# Shaping a minibinder against a phage terminase small subunit

The target is a P27 family phage terminase small subunit from Bacillaceae, or possibly one domain of it. Its binding site spans several helices and an adjoining region of strands and loops, mixing exposed hydrophobic side chains with charged ones.

Target sequence: MKAPEHFDETAIRYFDYVVEELEKIGKLDPTNQIIIERLSFNLATIEACERELFQDGYTVMGPHGKKEHPSVSTAMKSQAKIIESFKLLGLDAAQRFKEEQAKPEDVSDDPLLKLLGRV

The binder has 64 residues and meets this site with two helices.

Starting binder sequence: MNLEALKEALEKLNGFYKKYKKELKEAKENGDPSEDIYFLAKDAAFIDERIEMTEFAIEIEKAN

This is the structural model for those sequences.
């Protein structure tokens, strides 16, 4: 299985990585190429976003005070697509993300509540 | 896969997480506007999610 020719070097590396991991668990299916491409593109996208965020910070000063760096929104969307693509490919069954959901998903595992010291 | 790059990303994420968590605590103590508290909480929560995913990627890379 080959990455699209228009993918940049980073997206190609993620594509090949995802293909290799799917082969290891016996889940590589040619009919999933579009989903694998989407996952790989979003992995490359979030890496590029984080490069900017690590340089500039997650909040920046605008003309009307503090505002969120534009790459935060893009990174959040890419992260959501990555999680969705993992589920579609069956990769979430091999991840700790799936095992962390063995408990109820009420307030105790809410990332915002963790941040606020609620556990 | 690039294990060193993943470790550098994790170090940066941890740094920003600690920074915004400290700023969030100070904002609450100072009675800052709830909008500012919301942005700090949202960013720190997202960074925490990124930390978890990056740690997962590191574990996969070590298993290769």

All structures and binding effects described here come from computational prediction, not from laboratory measurement. Each design makes one or more swaps in the parent sequence, meaning the best sequence so far, and is compared with it.

## Aromatic side chains on the two helices

The first design is F56S. Binder F56, late in helix 2, rests against target Q95. F56S probably impairs binding severely. The variant has no reliably predicted pose, so the serine's contacts are unknown. A small polar group presumably cannot replace the broad packing surface of the ring.

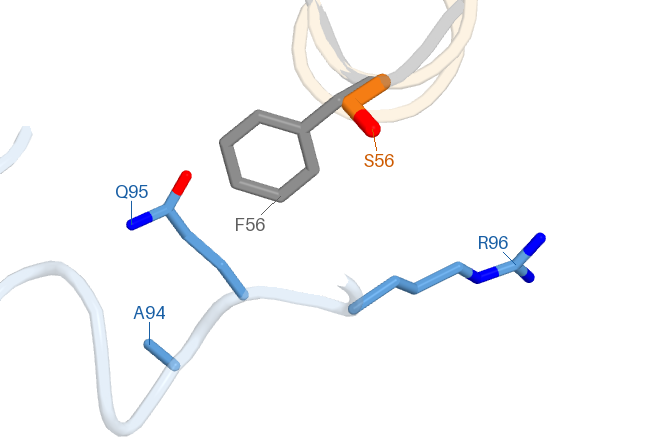
F56S, overlaid on the parent's pose near target A94, Q95 and R96, with the old side chain in gray, the new one in orange and target residues in blue. Dashes in these pictures mark polar contacts in a single prediction; the text goes by what most predictions agree on, which may be fewer bonds.

F16Q changes a helix 1 ring that lies against target F54, G57 and Y58. For binding to the target, the swap is predicted to be highly detrimental. Again the binder cannot be placed with confidence. This largely aromatic patch probably needs a nonpolar partner, and burying a glutamine amide is costly unless its hydrogen bonds are satisfied.

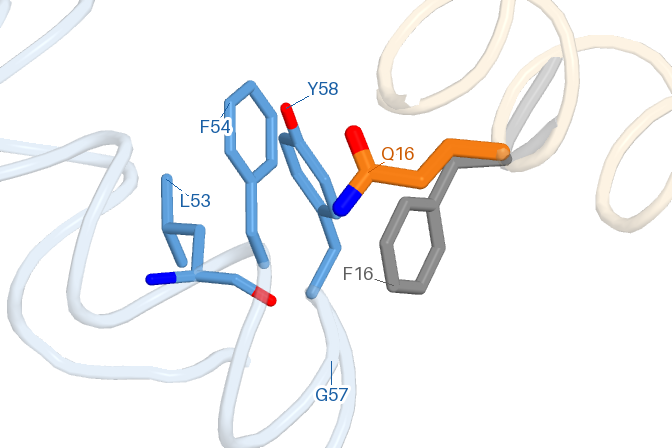
F16Q, overlaid on the parent's pose beside target L53, F54, G57 and Y58.

## The target's helical face and neighboring strands

The next design combines A9M and E49V. Binder A9 touches target F54, while binder E49 only grazes target Q79. With these swaps, predicted affinity drops sharply. No dependable pose emerges, and the loss cannot be assigned to either swap alone. The starting sequence remains the parent.

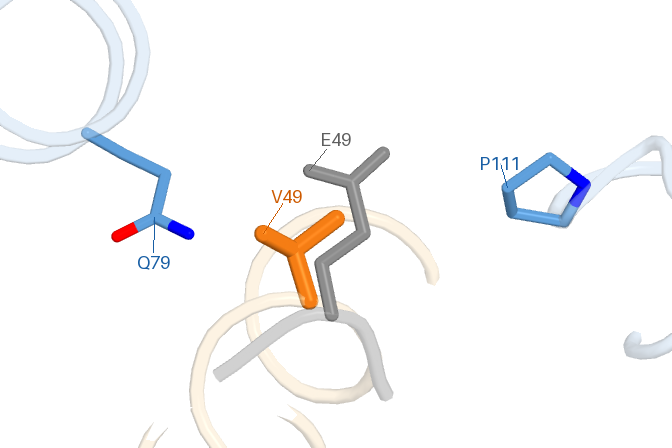
E49V, overlaid on the parent's pose with target Q79 and P111.

F39M replaces a helix 2 ring that leans on target E68, in a strand. This variant is expected to bind far more avidly than the parent sequence. The binder shifts, and its M39 lies against target T59, K67 and E68. A flexible methionine plausibly follows the strand surface better than a rigid ring does. F39M is carried forward.

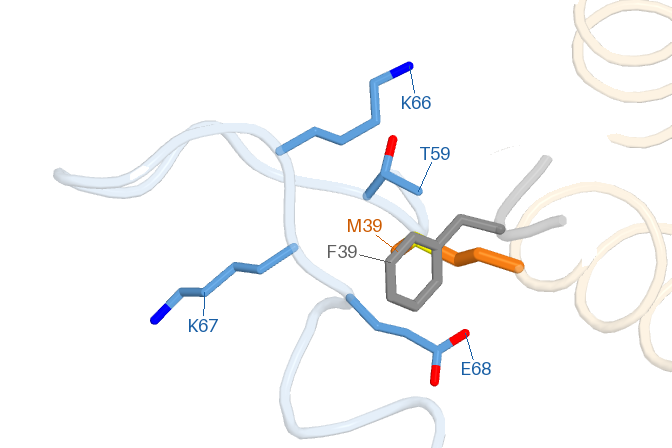
F39M beside target T59, K66, K67 and E68.

## Around target Y58 and E50

I47V removes a single carbon from a binder side chain that contacts target Y58. Once this swap is made, binding is expected to fall far below that of the parent sequence. With no trustworthy pose to inspect, we can only infer that the fit against the tyrosine is sensitive to side-chain shape.

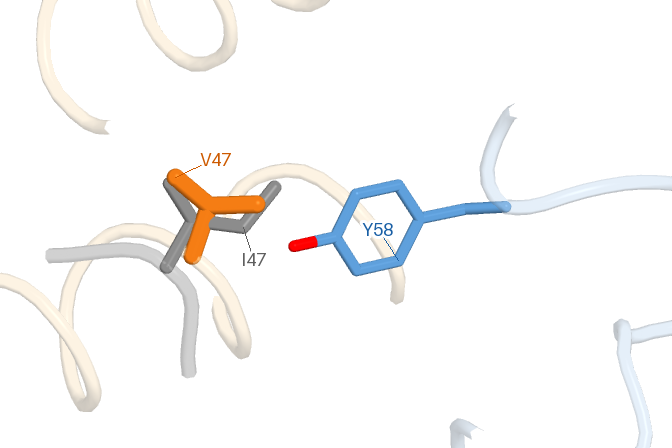
I47V next to target Y58.

A9K and D43I come together. Binder A9 sits against target F54, and binder D43 holds its negative charge near target E68. This variant is predicted to bind more tightly than the parent sequence. Binder K9 keeps the contact with target F54 and adds a salt bridge to target E50, while binder I43 settles against target Y58. The new charge pair, relief of repulsion and nonpolar packing could all contribute, and this design does not separate them. Both swaps join F39M in the parent sequence.

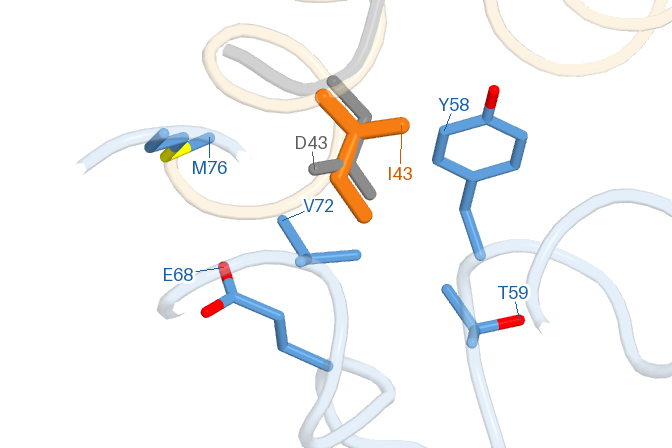
D43I among target Y58, T59, E68, V72 and M76.

R50F changes a binder arginine that lies along target I46 and Q79, forms a salt bridge with target E50 and hydrogen-bonds to Q79. The prediction is that R50F impairs binding. Binder F50 retains only the contact with target I46. The pose shifts, and binder F46 loses target Q79, although binder K9, A57 and E59 gain packing against target E50, P104 or G117: K9 with E50, A57 with G117 and E59 with P104. The ring probably stands in for arginine's nonpolar stem but not for its charged, hydrogen-bonding tip.

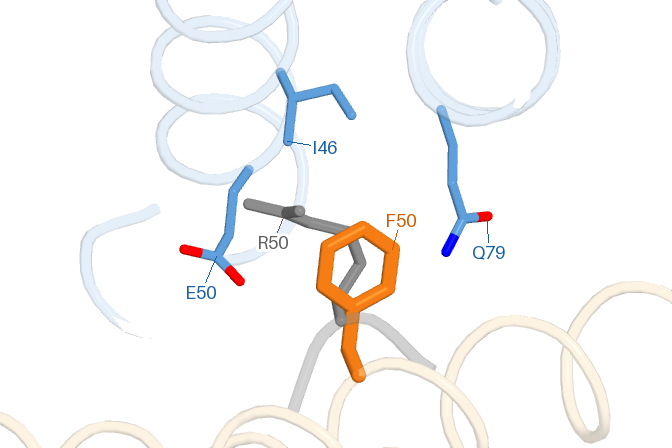
R50F with target I46, E50 and Q79.

I47Y puts an aromatic ring in place of the binder isoleucine that meets target Y58. For modelled binding, this swap is strongly detrimental, and the binder's placement becomes uncertain. Since both the smaller valine and the larger tyrosine fare badly, isoleucine's particular shape seems to matter here.

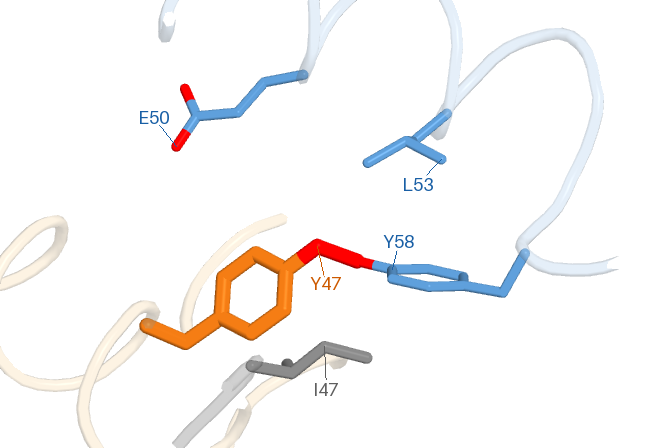
I47Y near target E50, L53 and Y58.

## The binder's C-terminal tip

A63M lengthens a binder residue that has no consistent contact with the target. With this swap, computed affinity decreases. Binder M63 reaches target S108 in a shifted pose, binder F56 meets target F97 and L113, and binder K9 hydrogen-bonds to the backbone of target V119. These additions do not explain the loss, but they show that new contacts need not mean a better design.

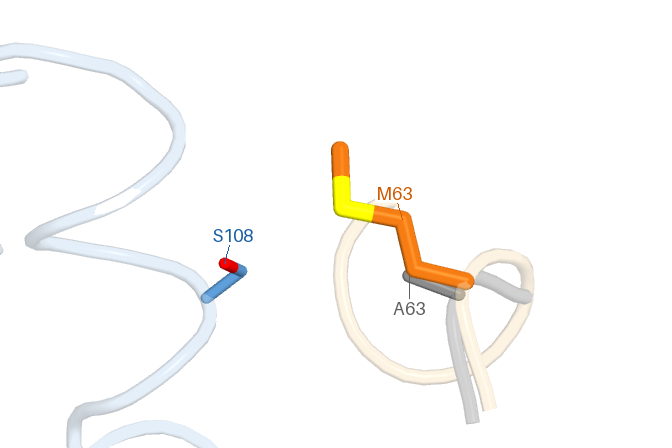
A63M near target S108, with the parent binder overlaid on the variant's pose.

## The middle of helix 2

I43V shortens another binder isoleucine resting on target Y58. The variant is expected to bind less avidly than the parent sequence. Valine still reaches the tyrosine, but the binder moves and its F46 loses target Q79. Binder M1 and Y20 pick up target R118 and T59, respectively, and binder K9 hydrogen-bonds to the backbone of target V119. Isoleucine's extra carbon may help seat the helix in a more favorable position.

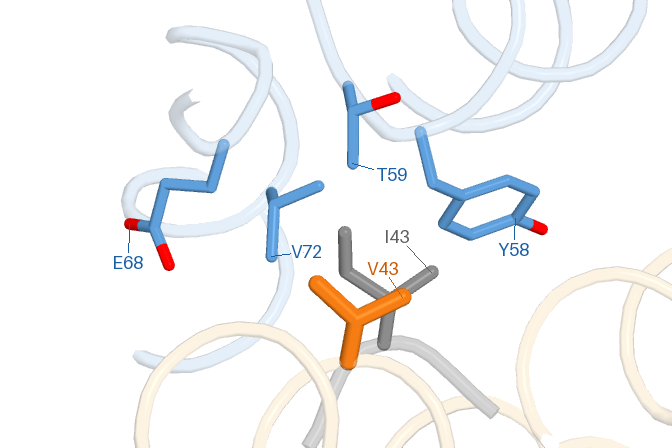
I43V among target Y58, T59, E68 and V72.

K42R alters a binder lysine that forms a salt bridge with target E68 and lies against target M76. With arginine in place, binding is expected to stay level with the parent sequence. Both interactions persist, probably because either residue offers a positive tip on a long nonpolar stem. The parent keeps K42.

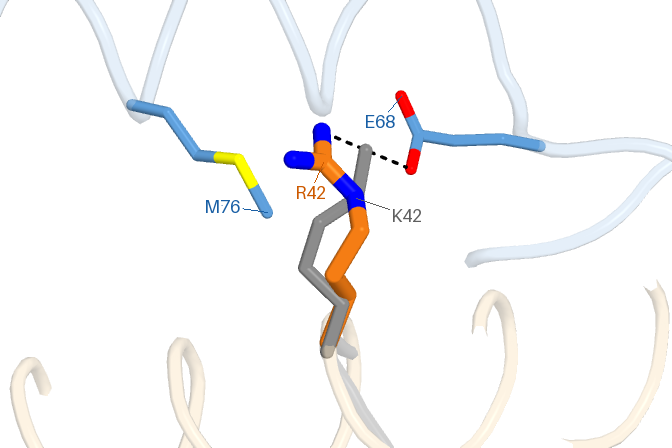
K42R with target E68 and M76.

I47S places a small polar residue where the binder's isoleucine contacts target Y58. This variant is modelled as binding less tightly than the parent sequence. The pose shifts and serine only brushes the ring, consistent with a need for isoleucine's close fit. The contacts do not explain why serine costs less than valine, though those swaps are made in different parents.

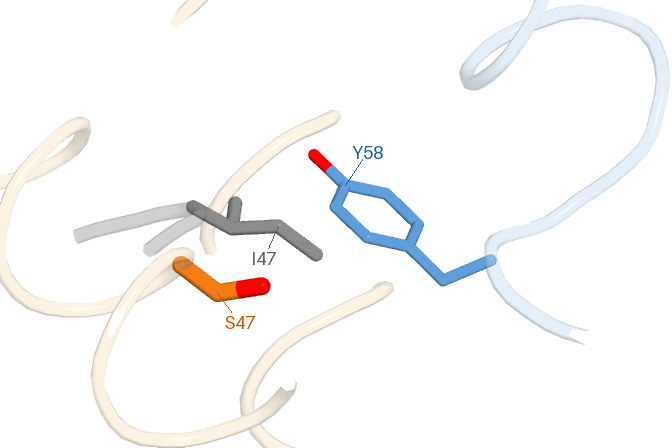
I47S next to target Y58.

## The interface rim and its salt bridges

I60L moves the branch point of a binder side chain that lightly touches target Y17, E21 and L112. I60L is predicted to impair binding. Binder L60 rests on target L113, and binder Y20 gains a hydrogen bond to the backbone of target T59. The contacts offer no clear cause, but as these side chains are isomers, shape is a likelier factor than size.

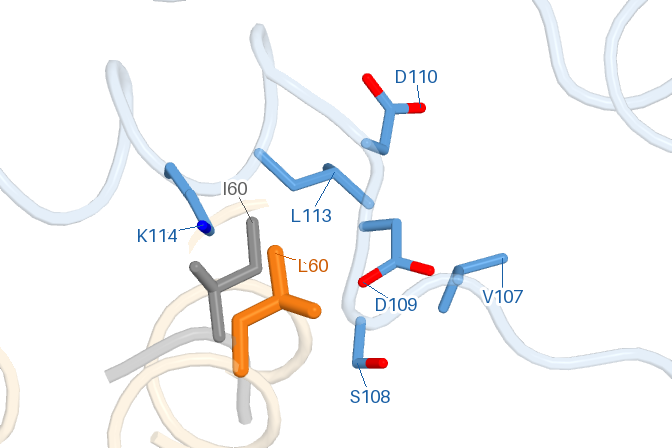
I60L near target V107, S108, D109, D110, L113 and K114, with the parent binder overlaid on the variant's pose.

K9R changes the binder lysine that pairs with target E50 and touches target F54. For predicted binding, the swap is essentially neutral. Arginine preserves both interactions and also packs against target E50, so the two residues appear to do much the same job. The parent keeps K9.

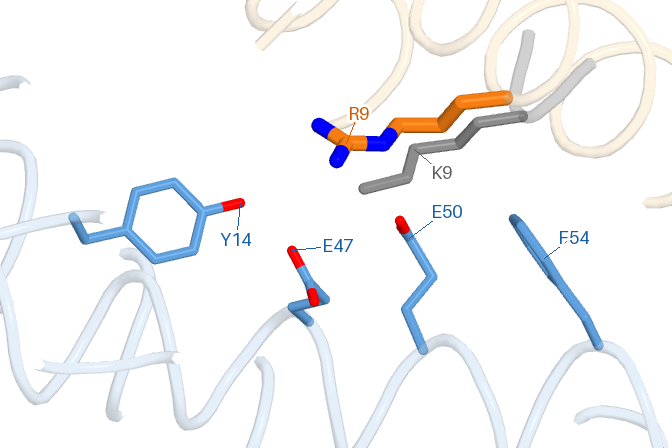
K9R among target Y14, E47, E50 and F54.

K9I and K42M together replace lysines with nonpolar residues. Binder K9 engages target E50 and F54, and binder K42 engages target E68 and M76. With both swaps, computed affinity stays about where it was. The salt bridges disappear, but binder I9 still touches target F54 and binder M42 still touches target M76. Elsewhere, binder M1 gains target Y14, and binder E49 loses a hydrogen bond to target Q79. Packing may matter more than charge at the swapped positions, although opposing effects could also cancel. Neither swap is retained.

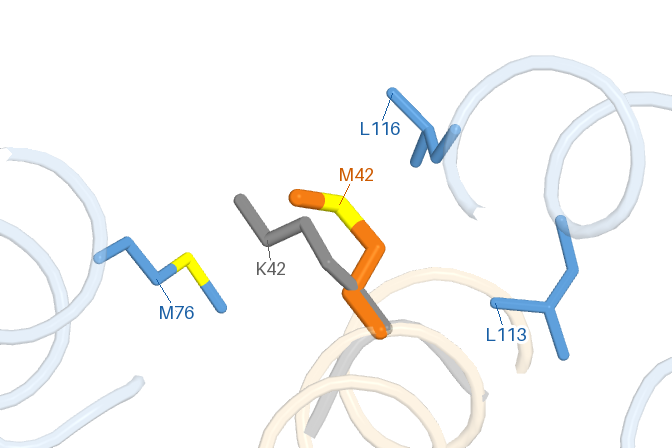
K42M with target M76, L113 and L116, with the parent binder overlaid on the variant's pose.

## The two ends of the interface

Y20I replaces a helix 1 tyrosine that lies against target Y58 and hydrogen-bonds to its backbone. The variant is predicted to bind less avidly than the parent sequence. Binder I20 merely skims target Y58 and T59. In the shifted pose, binder I43 meets target E68, binder F56 meets target L113, and binder K9 hydrogen-bonds to the backbone of target V119. These apparently do not compensate for losing tyrosine's reach and hydroxyl group.

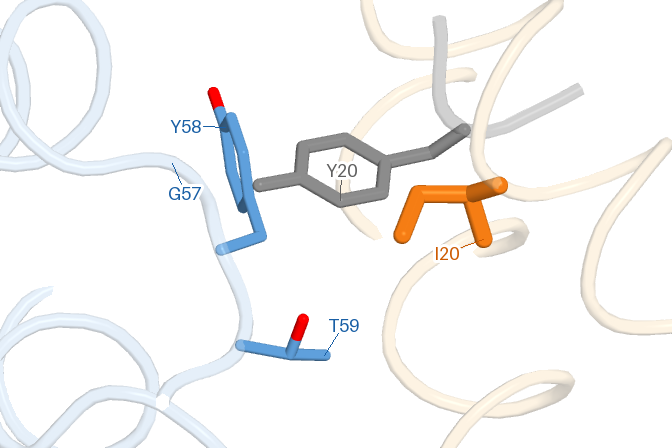
Y20I beside target G57, Y58 and T59.

A57F puts a large ring on helix 2, where the binder's alanine makes no lasting target contact. Once this swap is made, binding is expected to increase relative to the parent sequence. Binder F57 nestles against target Y17, L43 and F86. As the pose adjusts, binder M1 gains target Y14 and Y17, binder M53 gains target I82, and binder E49 loses its hydrogen bond to target Q79. The ring probably covers a hydrophobic patch that alanine is too short to reach. A57F is carried forward.

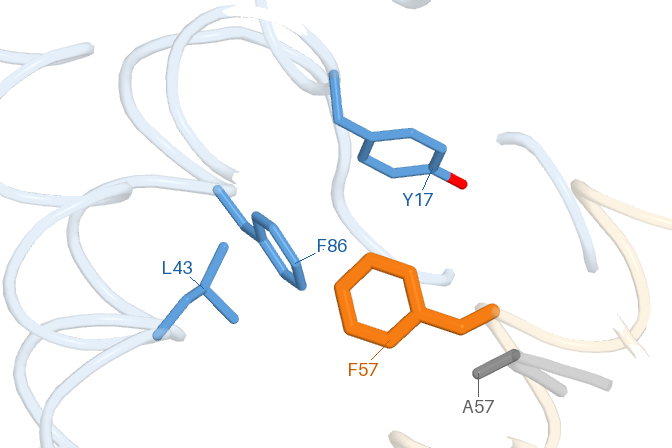
A57F with target Y17, L43 and F86.

## What the target wants from a binder

The best design overall carries A9K, F39M, D43I and A57F. It is predicted to bind far better than the starting sequence, and its interface is modelled with confidence.

Final binder sequence: MNLEALKEKLEKLNGFYKKYKKELKEAKENGDPSEDIYMLAKIAAFIDERIEMTEFFIEIEKAN

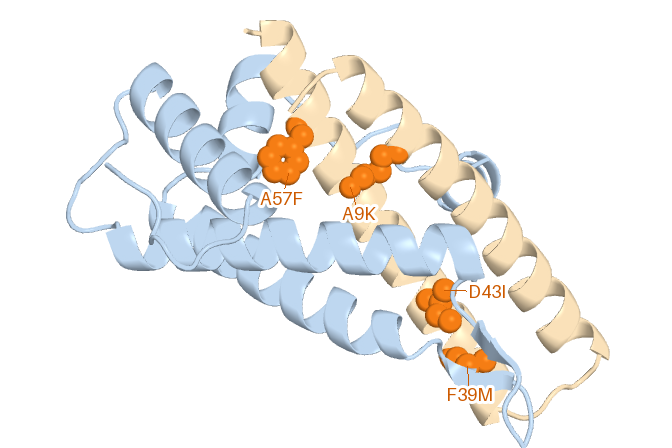
The whole final complex, with the target in pale blue, the binder in pale orange and side chains that differ from the start as orange spheres.

The predictions favor close nonpolar packing around target F54 and Y58. On the binder, that means phenylalanine at 16, isoleucines at 43 and 47, and a tyrosine at 20 that can also hydrogen-bond to the target backbone. Binder K12, L13 and F46 share this surface, though they are not varied here. Against the neighboring target strands, a flexible methionine at binder position 39 is much preferred to phenylalanine.

Farther along helix 2, the predictions favor arginine at 50, paired with target E50 and Q79, and aromatic rings at 56 and 57. Both rings touch target F86 in the final design, and binder F57 also reaches target Y17 and L43. Binder positions 9 and 42 are more tolerant, accepting lysine, arginine or, when changed together, isoleucine and methionine.

The changes to avoid, by these predictions, are trading the binder's rings at 16, 20 or 56 for smaller side chains, reshaping its isoleucines at 43, 47 or 60, replacing its arginine at 50 with a nonpolar ring, and extending its alanine at 63 to methionine. Extra contacts with the target's C-terminal stretch recur in lower-ranked designs, so a close fit at the central site looks like the better priority.